The target, a transporter from Hyphomicrobiales: MSRYTVQITNGTTTDDEGTIGYDRPLRTFFLQAFPDPETDECALWLGAFLEEYPTLESIIEAARTQGYEVRGLTKEMMLAMLKEAGPPHPPSLGERLGIVR

The starting antibody Fv: VH: EVQLQESGPSLVKPSQTLSLTCSVTGDSVTNYYWSWIRKFPGNKLEYMGYIYGGGHTYYHPSLKSRISITRDTSKNQYYLQLNSVTTEDTATYYCARFPFIYWGQGTSVTVSS VL: DIVLTQSPATLSVTPGDSVSLSCRASQSVDSALHWYQQKSHESPRLLIKYASQRASGIPSRFSGSGSGTDFTLSINSVETEDFGMYFCQQSFTRPITFGGGTKLEIK

Co-folded model of the target and the binder:
């Protein structure tokens, strides 16, 4: 599982220690930000379940739909995550028809 | 500290709608996955569904035709509605935040004529 | 749905014994398997997340192991406050499912 630090912001609340990566067992990109200091669980958590976000574009768009922008994502990070993801698996029916490209 | 508390009727007649409220303190219902889970007589747990993020919901497929989970961000509450109940819906209902570290105390609901 | 089968249904032990509780998944859940304790008159309490990670505040006598389909919760030197129900739960894929539970009781 790769993890890279990025900035996650909605214009009023910002987490400079947000995390983006690819989870190989779940076959999904994931995004986490705004951890609960007592439990370490994140208030923003995309990619918690099997095959939710099979492409980097799909998770970036899902974040935007919730009002968040991902900043500081470098080409090196993107290429590393894409290499780990490999060829995409078929997304769920809802994802193929839904809000992701 | 995050706290969740269920409220609603303890007795509902068959064919009616079960409506429960979860009041949340210590965090916003606009963050995290906010879930309903029930425990049947005999200690069987069933995950019912969640509301997340911008109001996106997920429902257990066996309940999808009769369940609704909504929220009111101004009251910091989220709600369960379960339509057309039968005696098989008799259970203790919990609100909980995924991953289920925080749970409400549970509320016992009996479906009986 | 992924079915989680817990065994044994009941485990009777004396305080100080070490025990293992089993959870088997009908298909792989990788490491997305979690363990809960529920005592009488209480809500469930998270013990172990992601097969082996103790939740905050959980005593070190609790440990978890396994991946894929076979998982174990171990309690080294059971204490009197440990008696109650234990459930496994998977979050690998929706719907989220729970095991049927193991009752840990005093011998």
């Amino acid at each position: 599982m790769s993890r890279y630090t990025v900035q996650i912001t909605n214009g009023t609340t910002t987490d400079d220690e947000g995390t983006i990566g690819y989870d190989r067992p779940l076959r999904t990109f994931f995004l986490q930000a705004f951890p609960d200091p007592e439990t370490d669980e994140c208030a923003l958590w995309l990619g918690a379940f099997l095959e939710e976000y099979p492409t980097l574009e799909s998770i970036i768009e899902a974040a935007r739909t919730q009002g968040y922008e991902v900043r500081g994502l470098t080409k090196e990070m993107m290429l590393a995550m894409l290499k780990e993801a490999g060829p995409p698996h078929p997304p769920s029916l809802g994802e193929r028809l839904g809000i992701v490209r | 500290e995050v706290q969740l508390q269920e409220s609603g009727p303890s007795l509902v007649k068959p064919s009616q709608t079960l409506s429960l409220t979860c009041s949340v303190t210590g965090d916003s219902v606009t963050n995290y996955y906010w879930s309903w889970i029930r425990k049947f007589p005999g200690n069987k747990l069933e995950y019912m569904g969640y509301i997340y993020g911008g109001g996106h919901t997920y429902y257990h497929p066996s309940l999808k035709s009769r369940i609704s989970i909504t929220r009111d961000t101004s009251k910091n509450q989220y709600y369960l509605q379960l339509n057309s109940v039968t005696t098989e819906d008799t259970a203790t209902y919990y609100c909980a935040r995924f991953p289920f570290i925080y749970w409400g105390q549970g509320t016992s609901v009996t479906v009986s004529s | 749905d992924i079915v989680l089968t817990q065994s044994p249904a009941t485990l009777s032990v004396t305080p100080g014994d070490s025990v293992s509780l089993s959870c088997r998944a009908s298909q792989s859940v990788d490491s997305a398997l979690h363990w809960y304790q529920q005592k009488s008159h209480e809500s469930p309490r998270l013990l172990i997340k992601y097969a082996s990670q103790r939740a905050s505040g959980i005593p070190s006598r609790f440990s978890g192991s396994g991946s894929g389909t076979d998982f174990t919760l171990s309690i080294n030197s059971v204490e009197t406050e440990d008696f109650g129900m234990y459930f496994c739960q998977q979050s690998f894929t929706r719907p989220i499912t729970f095991g049927g539970g193991t009752k840990l009781e005093i011998k």

The site centered on a target strand running from Ala43 to Leu46. One neighboring loop carried the acidic Asp36, Glu38 and Glu41, and another carried Phe49, Leu50 and Glu52. Asp23, Pro25 and Leu26 lay toward the light chain, and Gln66 and Tyr68 toward the heavy chain.

Antibody residues are always labeled heavy or light here and are numbered sequentially along each chain; unlabeled residues belong to the target. Every structure and every verdict on binding came from computation, with no experiment behind it. Each design was made from, and compared with, the best one so far, called the baseline.

The first design combined heavy H56S/light A32Y. Heavy His56 in CDR-H2 had only grazed Thr65, and light Ala32 in CDR-L1 had no stable contact. The design scored above the starting antibody and became the baseline. Heavy Ser56 made no lasting contact, whereas light Tyr32 hydrogen-bonded to Asp23 and packed against Leu26. The gain probably came from a side chain long enough to reach both, though the swaps were not tested separately.

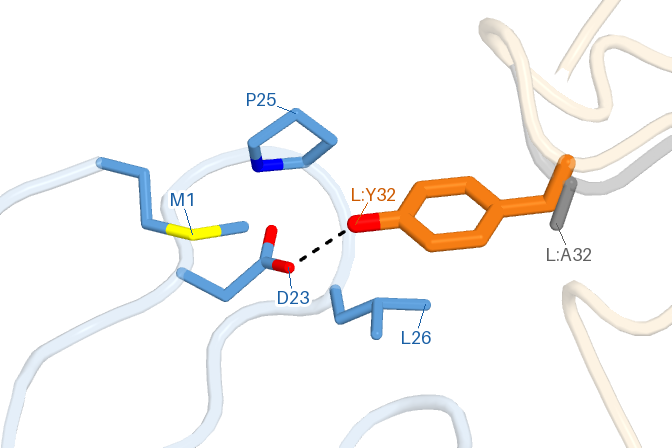
Light A32Y near Asp23, Pro25 and Leu26, with the old side chain gray, the new one orange and target residues blue. Throughout, dashed lines are the polar contacts of just the one model drawn; the discussion ignores those that don't recur across predictions.

In heavy Y102H/light R94T, the outgoing CDR-H3 tyrosine had rested on Thr39, while the CDR-L3 arginine had lain against Phe49 and formed a salt bridge with Glu52. The pair was computed to be unfavorable. Heavy His102 hydrogen-bonded to Glu41 and light Thr94 still touched Phe49, but the salt bridge disappeared, and heavy Tyr33 and heavy Tyr50 lost contact with Phe49. These losses apparently outweighed the new bond.

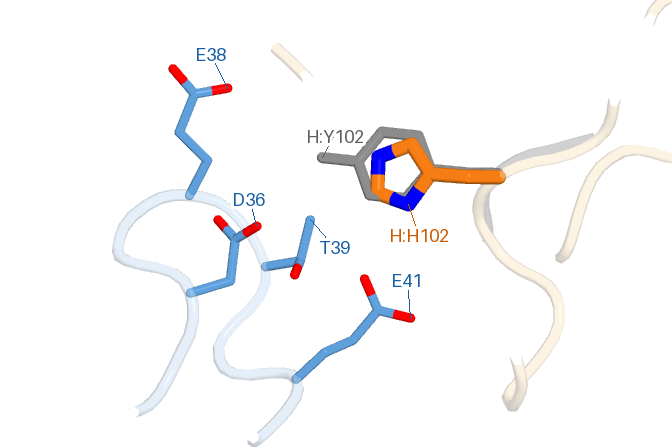
Heavy Y102H beside Glu38, Thr39 and Glu41.

Heavy R97Q/Y102K changed both ends of CDR-H3, where the arginine had bridged to Asp36 and Glu41 and the tyrosine had touched Thr39. It scored far below the baseline. Neither new side chain held a contact, suggesting that a positive charge elsewhere in the loop could not replace one positioned at the two carboxylates.

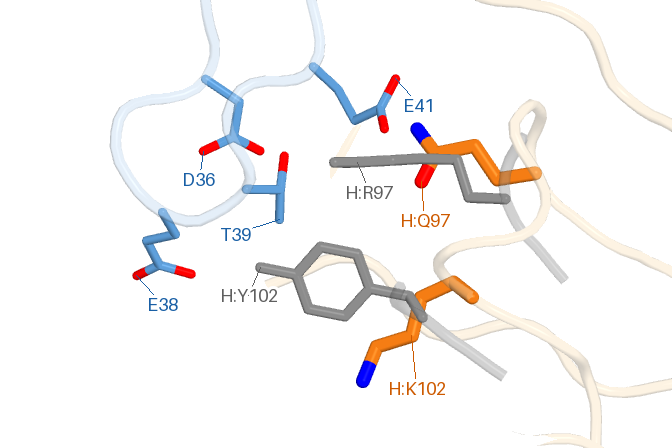
Heavy R97Q/Y102K with Asp36, Glu38, Thr39 and Glu41.

Light K49H/S91Y altered a framework lysine with no stable target contact and a CDR-L3 serine that brushed Ala48 and Phe49. The result was computed to be strongly unfavorable. Light His49 gained no partner, and light Tyr91 brushed the same two residues, so the contacts did not explain the drop.

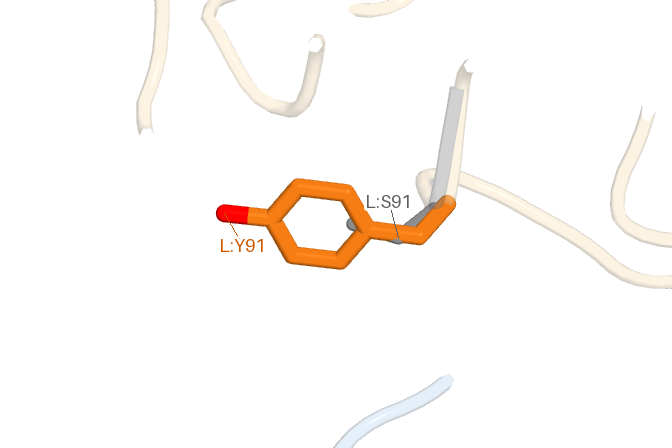
Light S91Y, with the old antibody laid onto the new pose and no target residue near enough to draw.

Heavy Y33R/I101S replaced a CDR-H1 tyrosine that hydrogen-bonded to the Trp45 backbone and touched Phe49, along with a CDR-H3 isoleucine lying against Thr39 and Glu41. This design scored above the baseline, and both swaps were carried forward. Heavy Arg33 preserved the tyrosine's contacts and added a salt bridge to Glu52. Heavy Ser101 stayed on Thr39 and hydrogen-bonded to Glu41 through both backbone and side chain. Elsewhere, two close approaches between like charges disappeared. Both swaps plausibly suited the acidic surface, but their shares were unresolved.

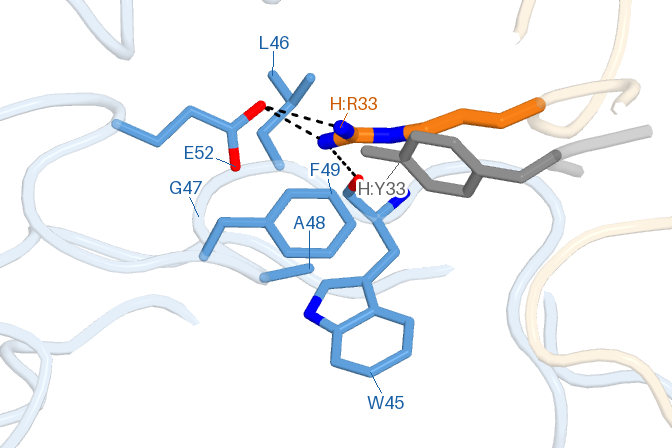
Heavy Y33R near Trp45, Phe49 and Glu52.

Next came heavy F98G/S101L. The phenylalanine had packed against Trp45, Ala48 and Phe49, and the serine had engaged Thr39 and Glu41. The design scored below the new baseline. Heavy Gly98 only skimmed Glu41, heavy Leu101 held no contact, and both hydrogen bonds to the Trp45 backbone were lost. Heavy Phe100 picked up Glu41 and Trp45, which seemingly could not make up for the missing ring and hydroxyl.

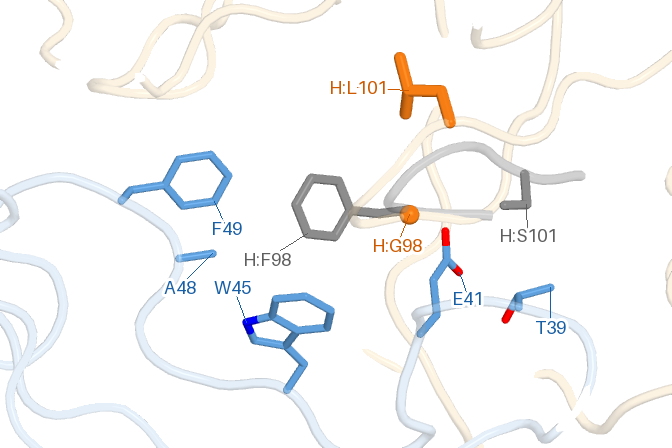
Heavy F98G/S101L with Thr39, Glu41, Trp45, Ala48 and Phe49.

Light D30S/A55L exchanged a CDR-L1 aspartate resting on Pro25 and a CDR-L2 alanine with no stable contact. It was computed to be favorable and became the baseline. Light Ser30 scarcely reached Pro25, and light Leu55 found no partner. Among the shifts elsewhere, heavy Tyr32 gained a hydrogen bond to the Glu41 backbone, and Glu52 paired with light Arg94 instead of heavy Arg33. Removing a negative charge near an acidic target may have helped, but the direct contacts offered no clear explanation.

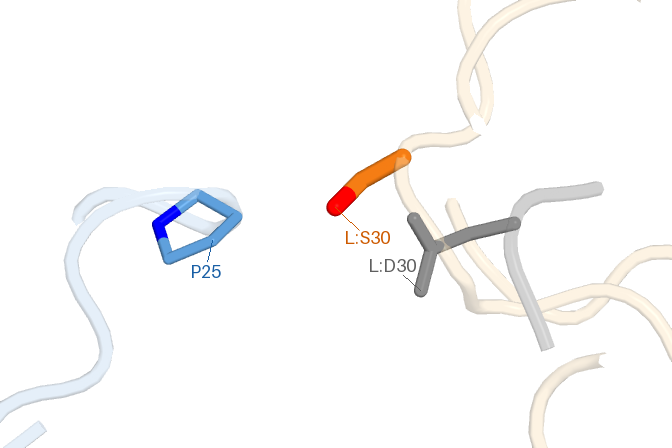
Light D30S beside Pro25.

Heavy R97T/light Y50N replaced the arginine paired with Asp36 and Glu41 and a CDR-L2 tyrosine in glancing contact with Trp45. It scored far below the baseline. Neither replacement engaged the target, and heavy Tyr32, heavy Tyr52 and heavy Ser101 each lost a hydrogen bond. The likeliest cause was that a short, neutral threonine could not sustain the salt bridges.

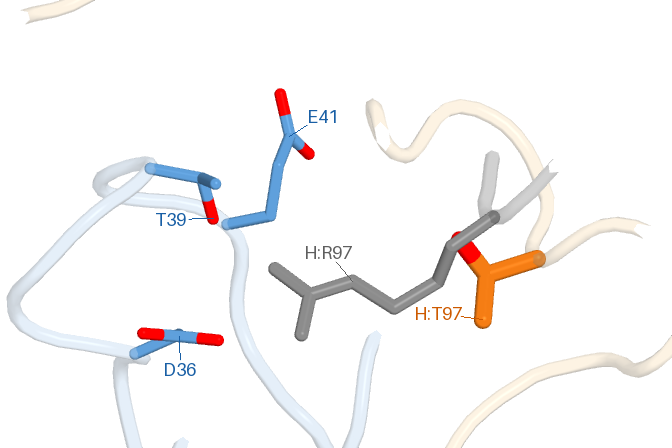
Heavy R97T with Asp36, Thr39 and Glu41.

Heavy R97T/light Y32W joined that same arginine swap to a change in the tyrosine contacting Asp23 and Leu26. The combination was computed to be strongly unfavorable. No reliable arrangement of the complex emerged, so the new contacts could not be read and the tryptophan's own effect remained unknown.

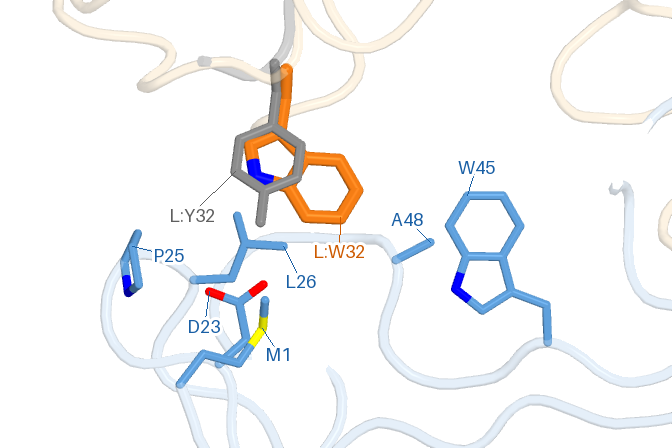
Light Y32W with Asp23, Leu26, Trp45 and Ala48.

In heavy R33Y/light Y32R, the old arginine had contacted the Trp45 backbone and Phe49, and the old tyrosine Asp23 and Leu26. The design scored below the baseline. Heavy Tyr33 kept both partners, while light Arg32 formed a salt bridge with Asp23, touched Leu26 and hydrogen-bonded to the Ala48 backbone. Heavy Tyr32 lost its bond to the Glu41 backbone, but the contacts otherwise gave little reason for the decline. An added salt bridge did not guarantee better predicted binding.

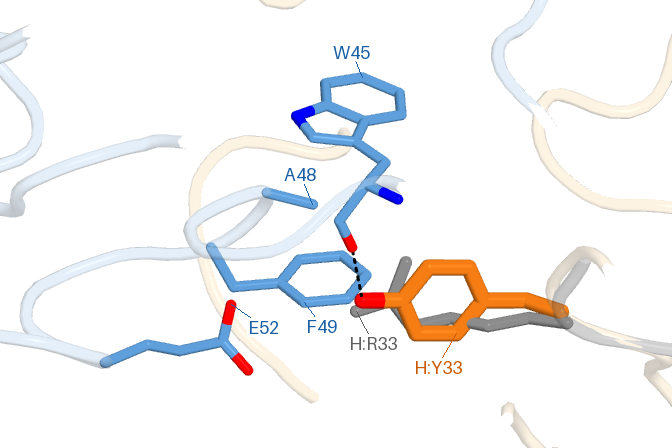
Heavy R33Y near Trp45, Ala48, Phe49 and Glu52.

Light Q27T/R94V changed a CDR-L1 glutamine without a stable contact and the arginine that met Phe49 and Glu52. These swaps were computed to be unfavorable. Light Thr27 remained unengaged, and light Val94 retained only Phe49. As with threonine at that position earlier, the packing survived without the salt bridge, which suggested that the charge mattered.

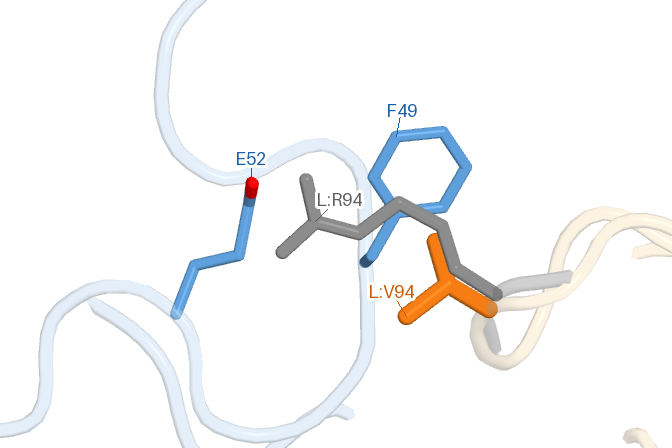
Light R94V beside Phe49 and Glu52.

Heavy R97H/P99H placed histidines where arginine had bridged to Asp36 and Glu41 and proline had pressed against Glu41 and Trp45. It scored far below the baseline. Heavy His99 kept the proline's partners and heavy His97 hydrogen-bonded to Glu41, but both salt bridges were gone. Histidine, shorter and mostly neutral, was probably a poor substitute for arginine, and losing proline may also have loosened the loop.

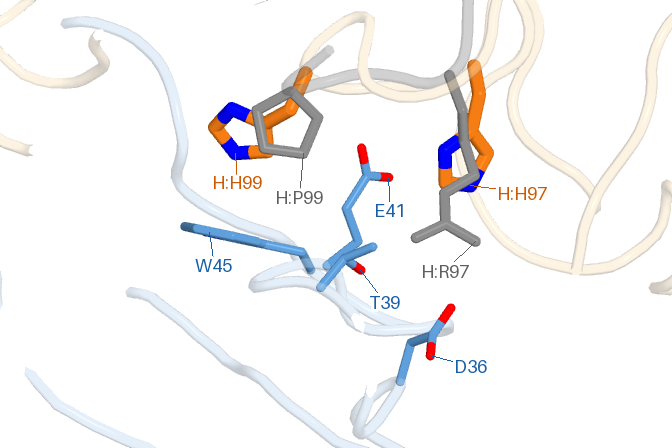
Heavy R97H/P99H with Asp36, Thr39, Glu41 and Trp45.

Heavy R33Y/S101A altered the arginine at Trp45 and Phe49 together with the serine at Thr39 and Glu41. The pair scored below the baseline. Heavy Tyr33 reproduced the arginine's contacts, but heavy Ala101 made only faint contact with Glu41, and heavy Asp27 came close to the like-charged Asp36. Lost hydrogen bonds to Glu41 and reduced positive charge were both plausible costs.

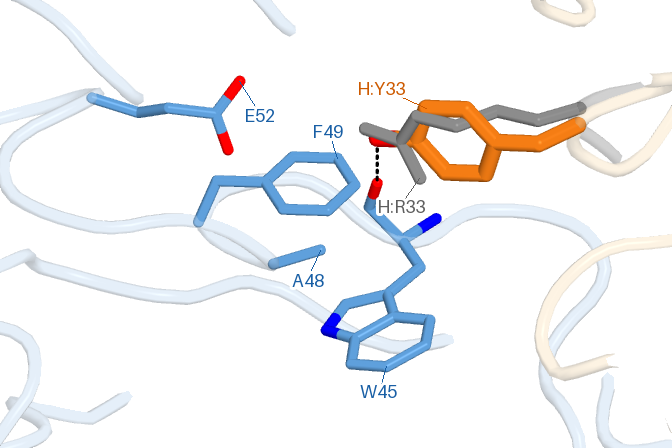
Heavy R33Y with Trp45, Phe49 and Glu52.

Heavy Y32R/G53K involved two loops. The CDR-H1 tyrosine had lain along Glu41, Cys42 and Ala43, hydrogen-bonding to the backbone at both ends of that stretch, while the CDR-H2 glycine had just reached Gln66. The design was computed to be unfavorable. Heavy Lys53 packed against Gln66 and Tyr68. Heavy Arg32 kept the Glu41 bond and Ala43 packing but lost the rest, so added positive charge apparently did not compensate for the ring's fit.

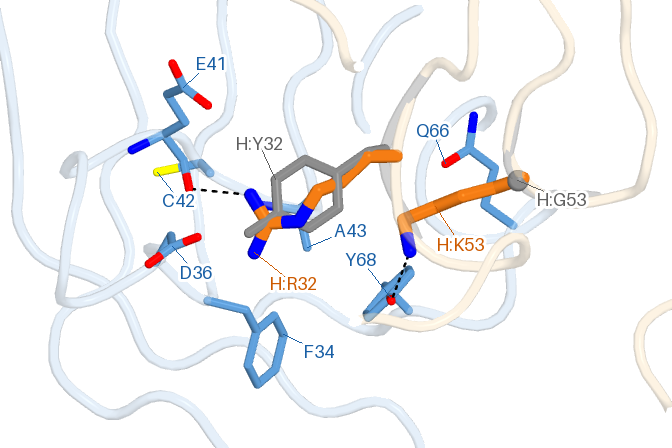
Heavy Y32R/G53K near Glu41, Cys42, Ala43, Gln66 and Tyr68.

Heavy G53Y/S101F put aromatic rings in place of the glycine near Gln66 and the serine contacting Thr39 and Glu41. It scored below the baseline. Heavy Tyr53 hydrogen-bonded to the Ala43 backbone and packed against Leu44, Gln66 and Tyr68, yet heavy Tyr52 lost Gln66, as it had beside lysine. Heavy Phe101 kept Thr39 and the backbone bond but had no hydroxyl for Glu41. The new contacts may have been worth less than those given up.

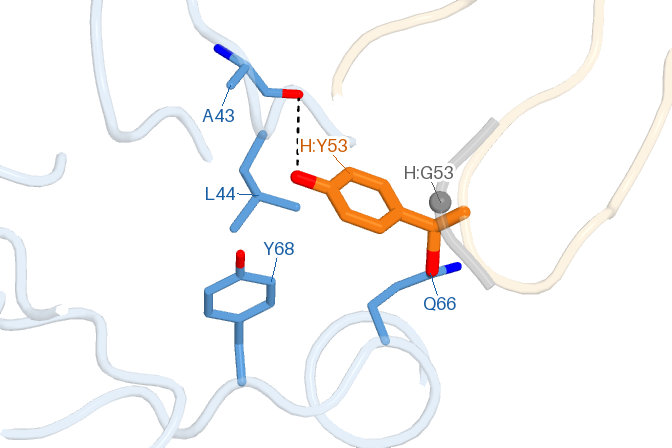
Heavy G53Y with Ala43, Leu44, Gln66 and Tyr68.

In heavy N31D/Y52W, the asparagine had touched Ala43, and the tyrosine had bonded to the Trp45 backbone while resting on Gln66. The change was computed to be unfavorable. Heavy Asp31 kept Ala43 and added a hydrogen bond to Tyr68, while heavy Trp52 packed against Leu46 and Gln66 without the backbone bond. The missing hydroxyl, the extra negative charge or both could have been responsible.

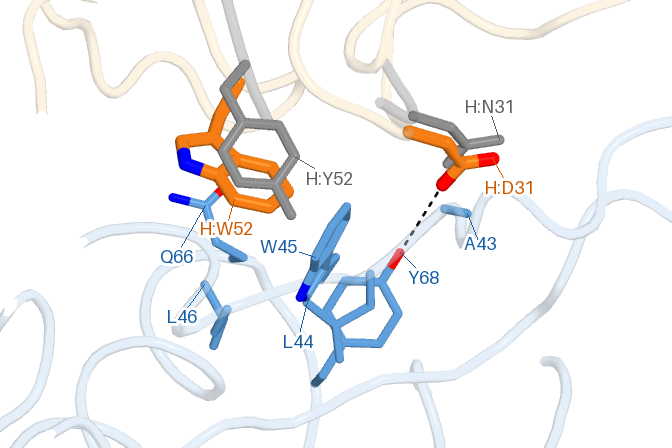
Heavy N31D/Y52W near Ala43, Trp45, Leu46, Gln66 and Tyr68.

Heavy Y32G/S101G substituted glycine for the tyrosine along Glu41 to Ala43 and the serine at Thr39 and Glu41. This design scored far below the baseline. Its placement on the target was too uncertain to assign contacts. Removing two partners of Glu41 while making both loops more flexible was a possible cause.

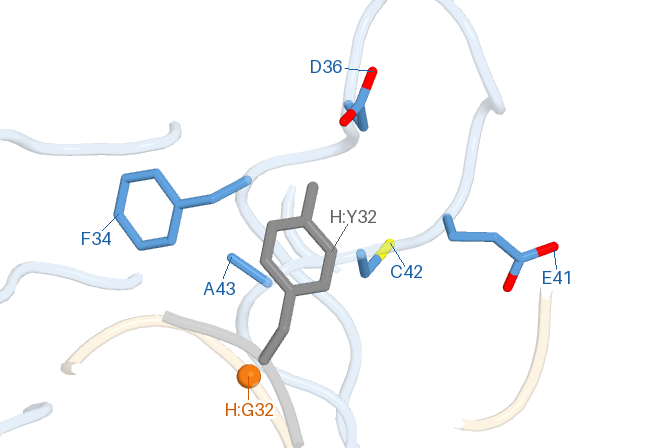
Heavy Y32G with Phe34, Glu41, Cys42 and Ala43.

Heavy Y32L/light S91Y replaced that same tyrosine and the serine lightly touching Ala48 and Phe49. It was computed to be strongly unfavorable. Heavy Leu32 held Cys42 and Ala43, including the backbone pairing, but lost Glu41, and light Tyr91 made only marginal contacts. Losing Glu41 may have hurt, although light S91Y had also appeared in an earlier large drop.

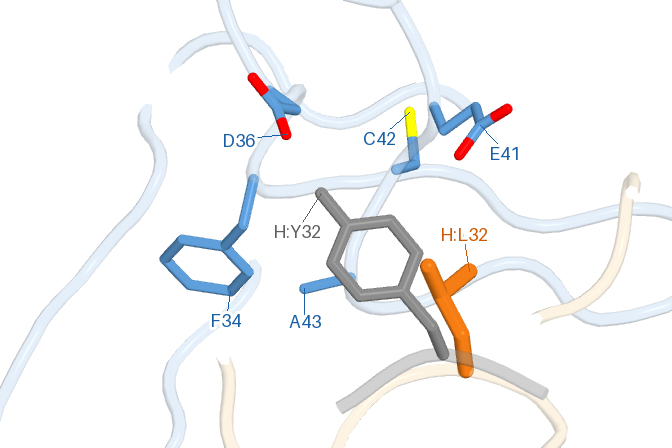
Heavy Y32L with Phe34, Glu41, Cys42 and Ala43.

The best design overall was the seventh, carrying heavy Y33R/H56S/I101S and light D30S/A32Y/A55L. It scored far above the starting antibody, and its interface was predicted with confidence.

Its sequence: VH: EVQLQESGPSLVKPSQTLSLTCSVTGDSVTNYRWSWIRKFPGNKLEYMGYIYGGGSTYYHPSLKSRISITRDTSKNQYYLQLNSVTTEDTATYYCARFPFSYWGQGTSVTVSS VL: DIVLTQSPATLSVTPGDSVSLSCRASQSVSSYLHWYQQKSHESPRLLIKYASQRLSGIPSRFSGSGSGTDFTLSINSVETEDFGMYFCQQSFTRPITFGGGTKLEIK

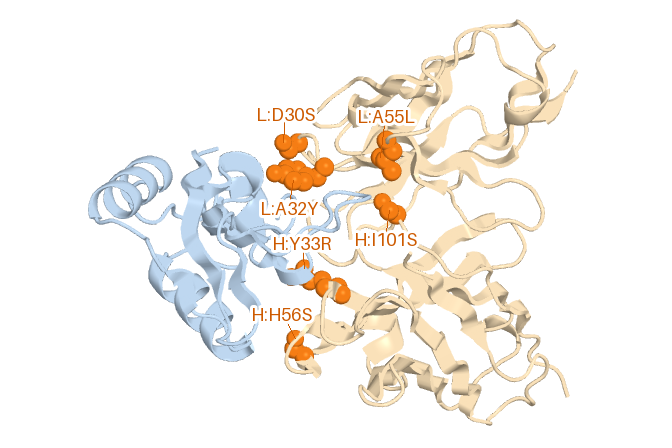
The whole complex, with the target pale blue, the antibody pale orange and side chains that differ from the start as orange spheres.

The predictions favored well-placed positive charges and hydrogen-bond donors against this target's acidic residues. Heavy Arg97 paired with Asp36 and Glu41, and every design that replaced it fell far, although each also carried another swap. A small hydroxyl side chain at heavy position 101 suited Glu41, light Arg94 served both Glu52 and Phe49, and light Tyr32 spanned Asp23 and Leu26.

Along the central strand, the favored design used heavy Tyr32, heavy Arg33 and heavy Tyr52 to hydrogen-bond to the target's backbone. Heavy Phe98 and heavy Pro99 supplied nonpolar packing around Trp45, while light Phe92, light Thr93 and light Ile96, which were never varied, covered Leu26, Leu50 and Phe49.

Because swaps came in pairs, the cautions for individual positions remained inferences. The predictions argued against neutral replacements for the interface arginines, against removing the rings at heavy positions 32 and 98 or the hydroxyls at heavy positions 52 and 101, and against bulky residues at heavy position 53 or light position 91. They tended to favor new contacts that left the salt bridges to the acidic loop and the bonds to the target's backbone intact.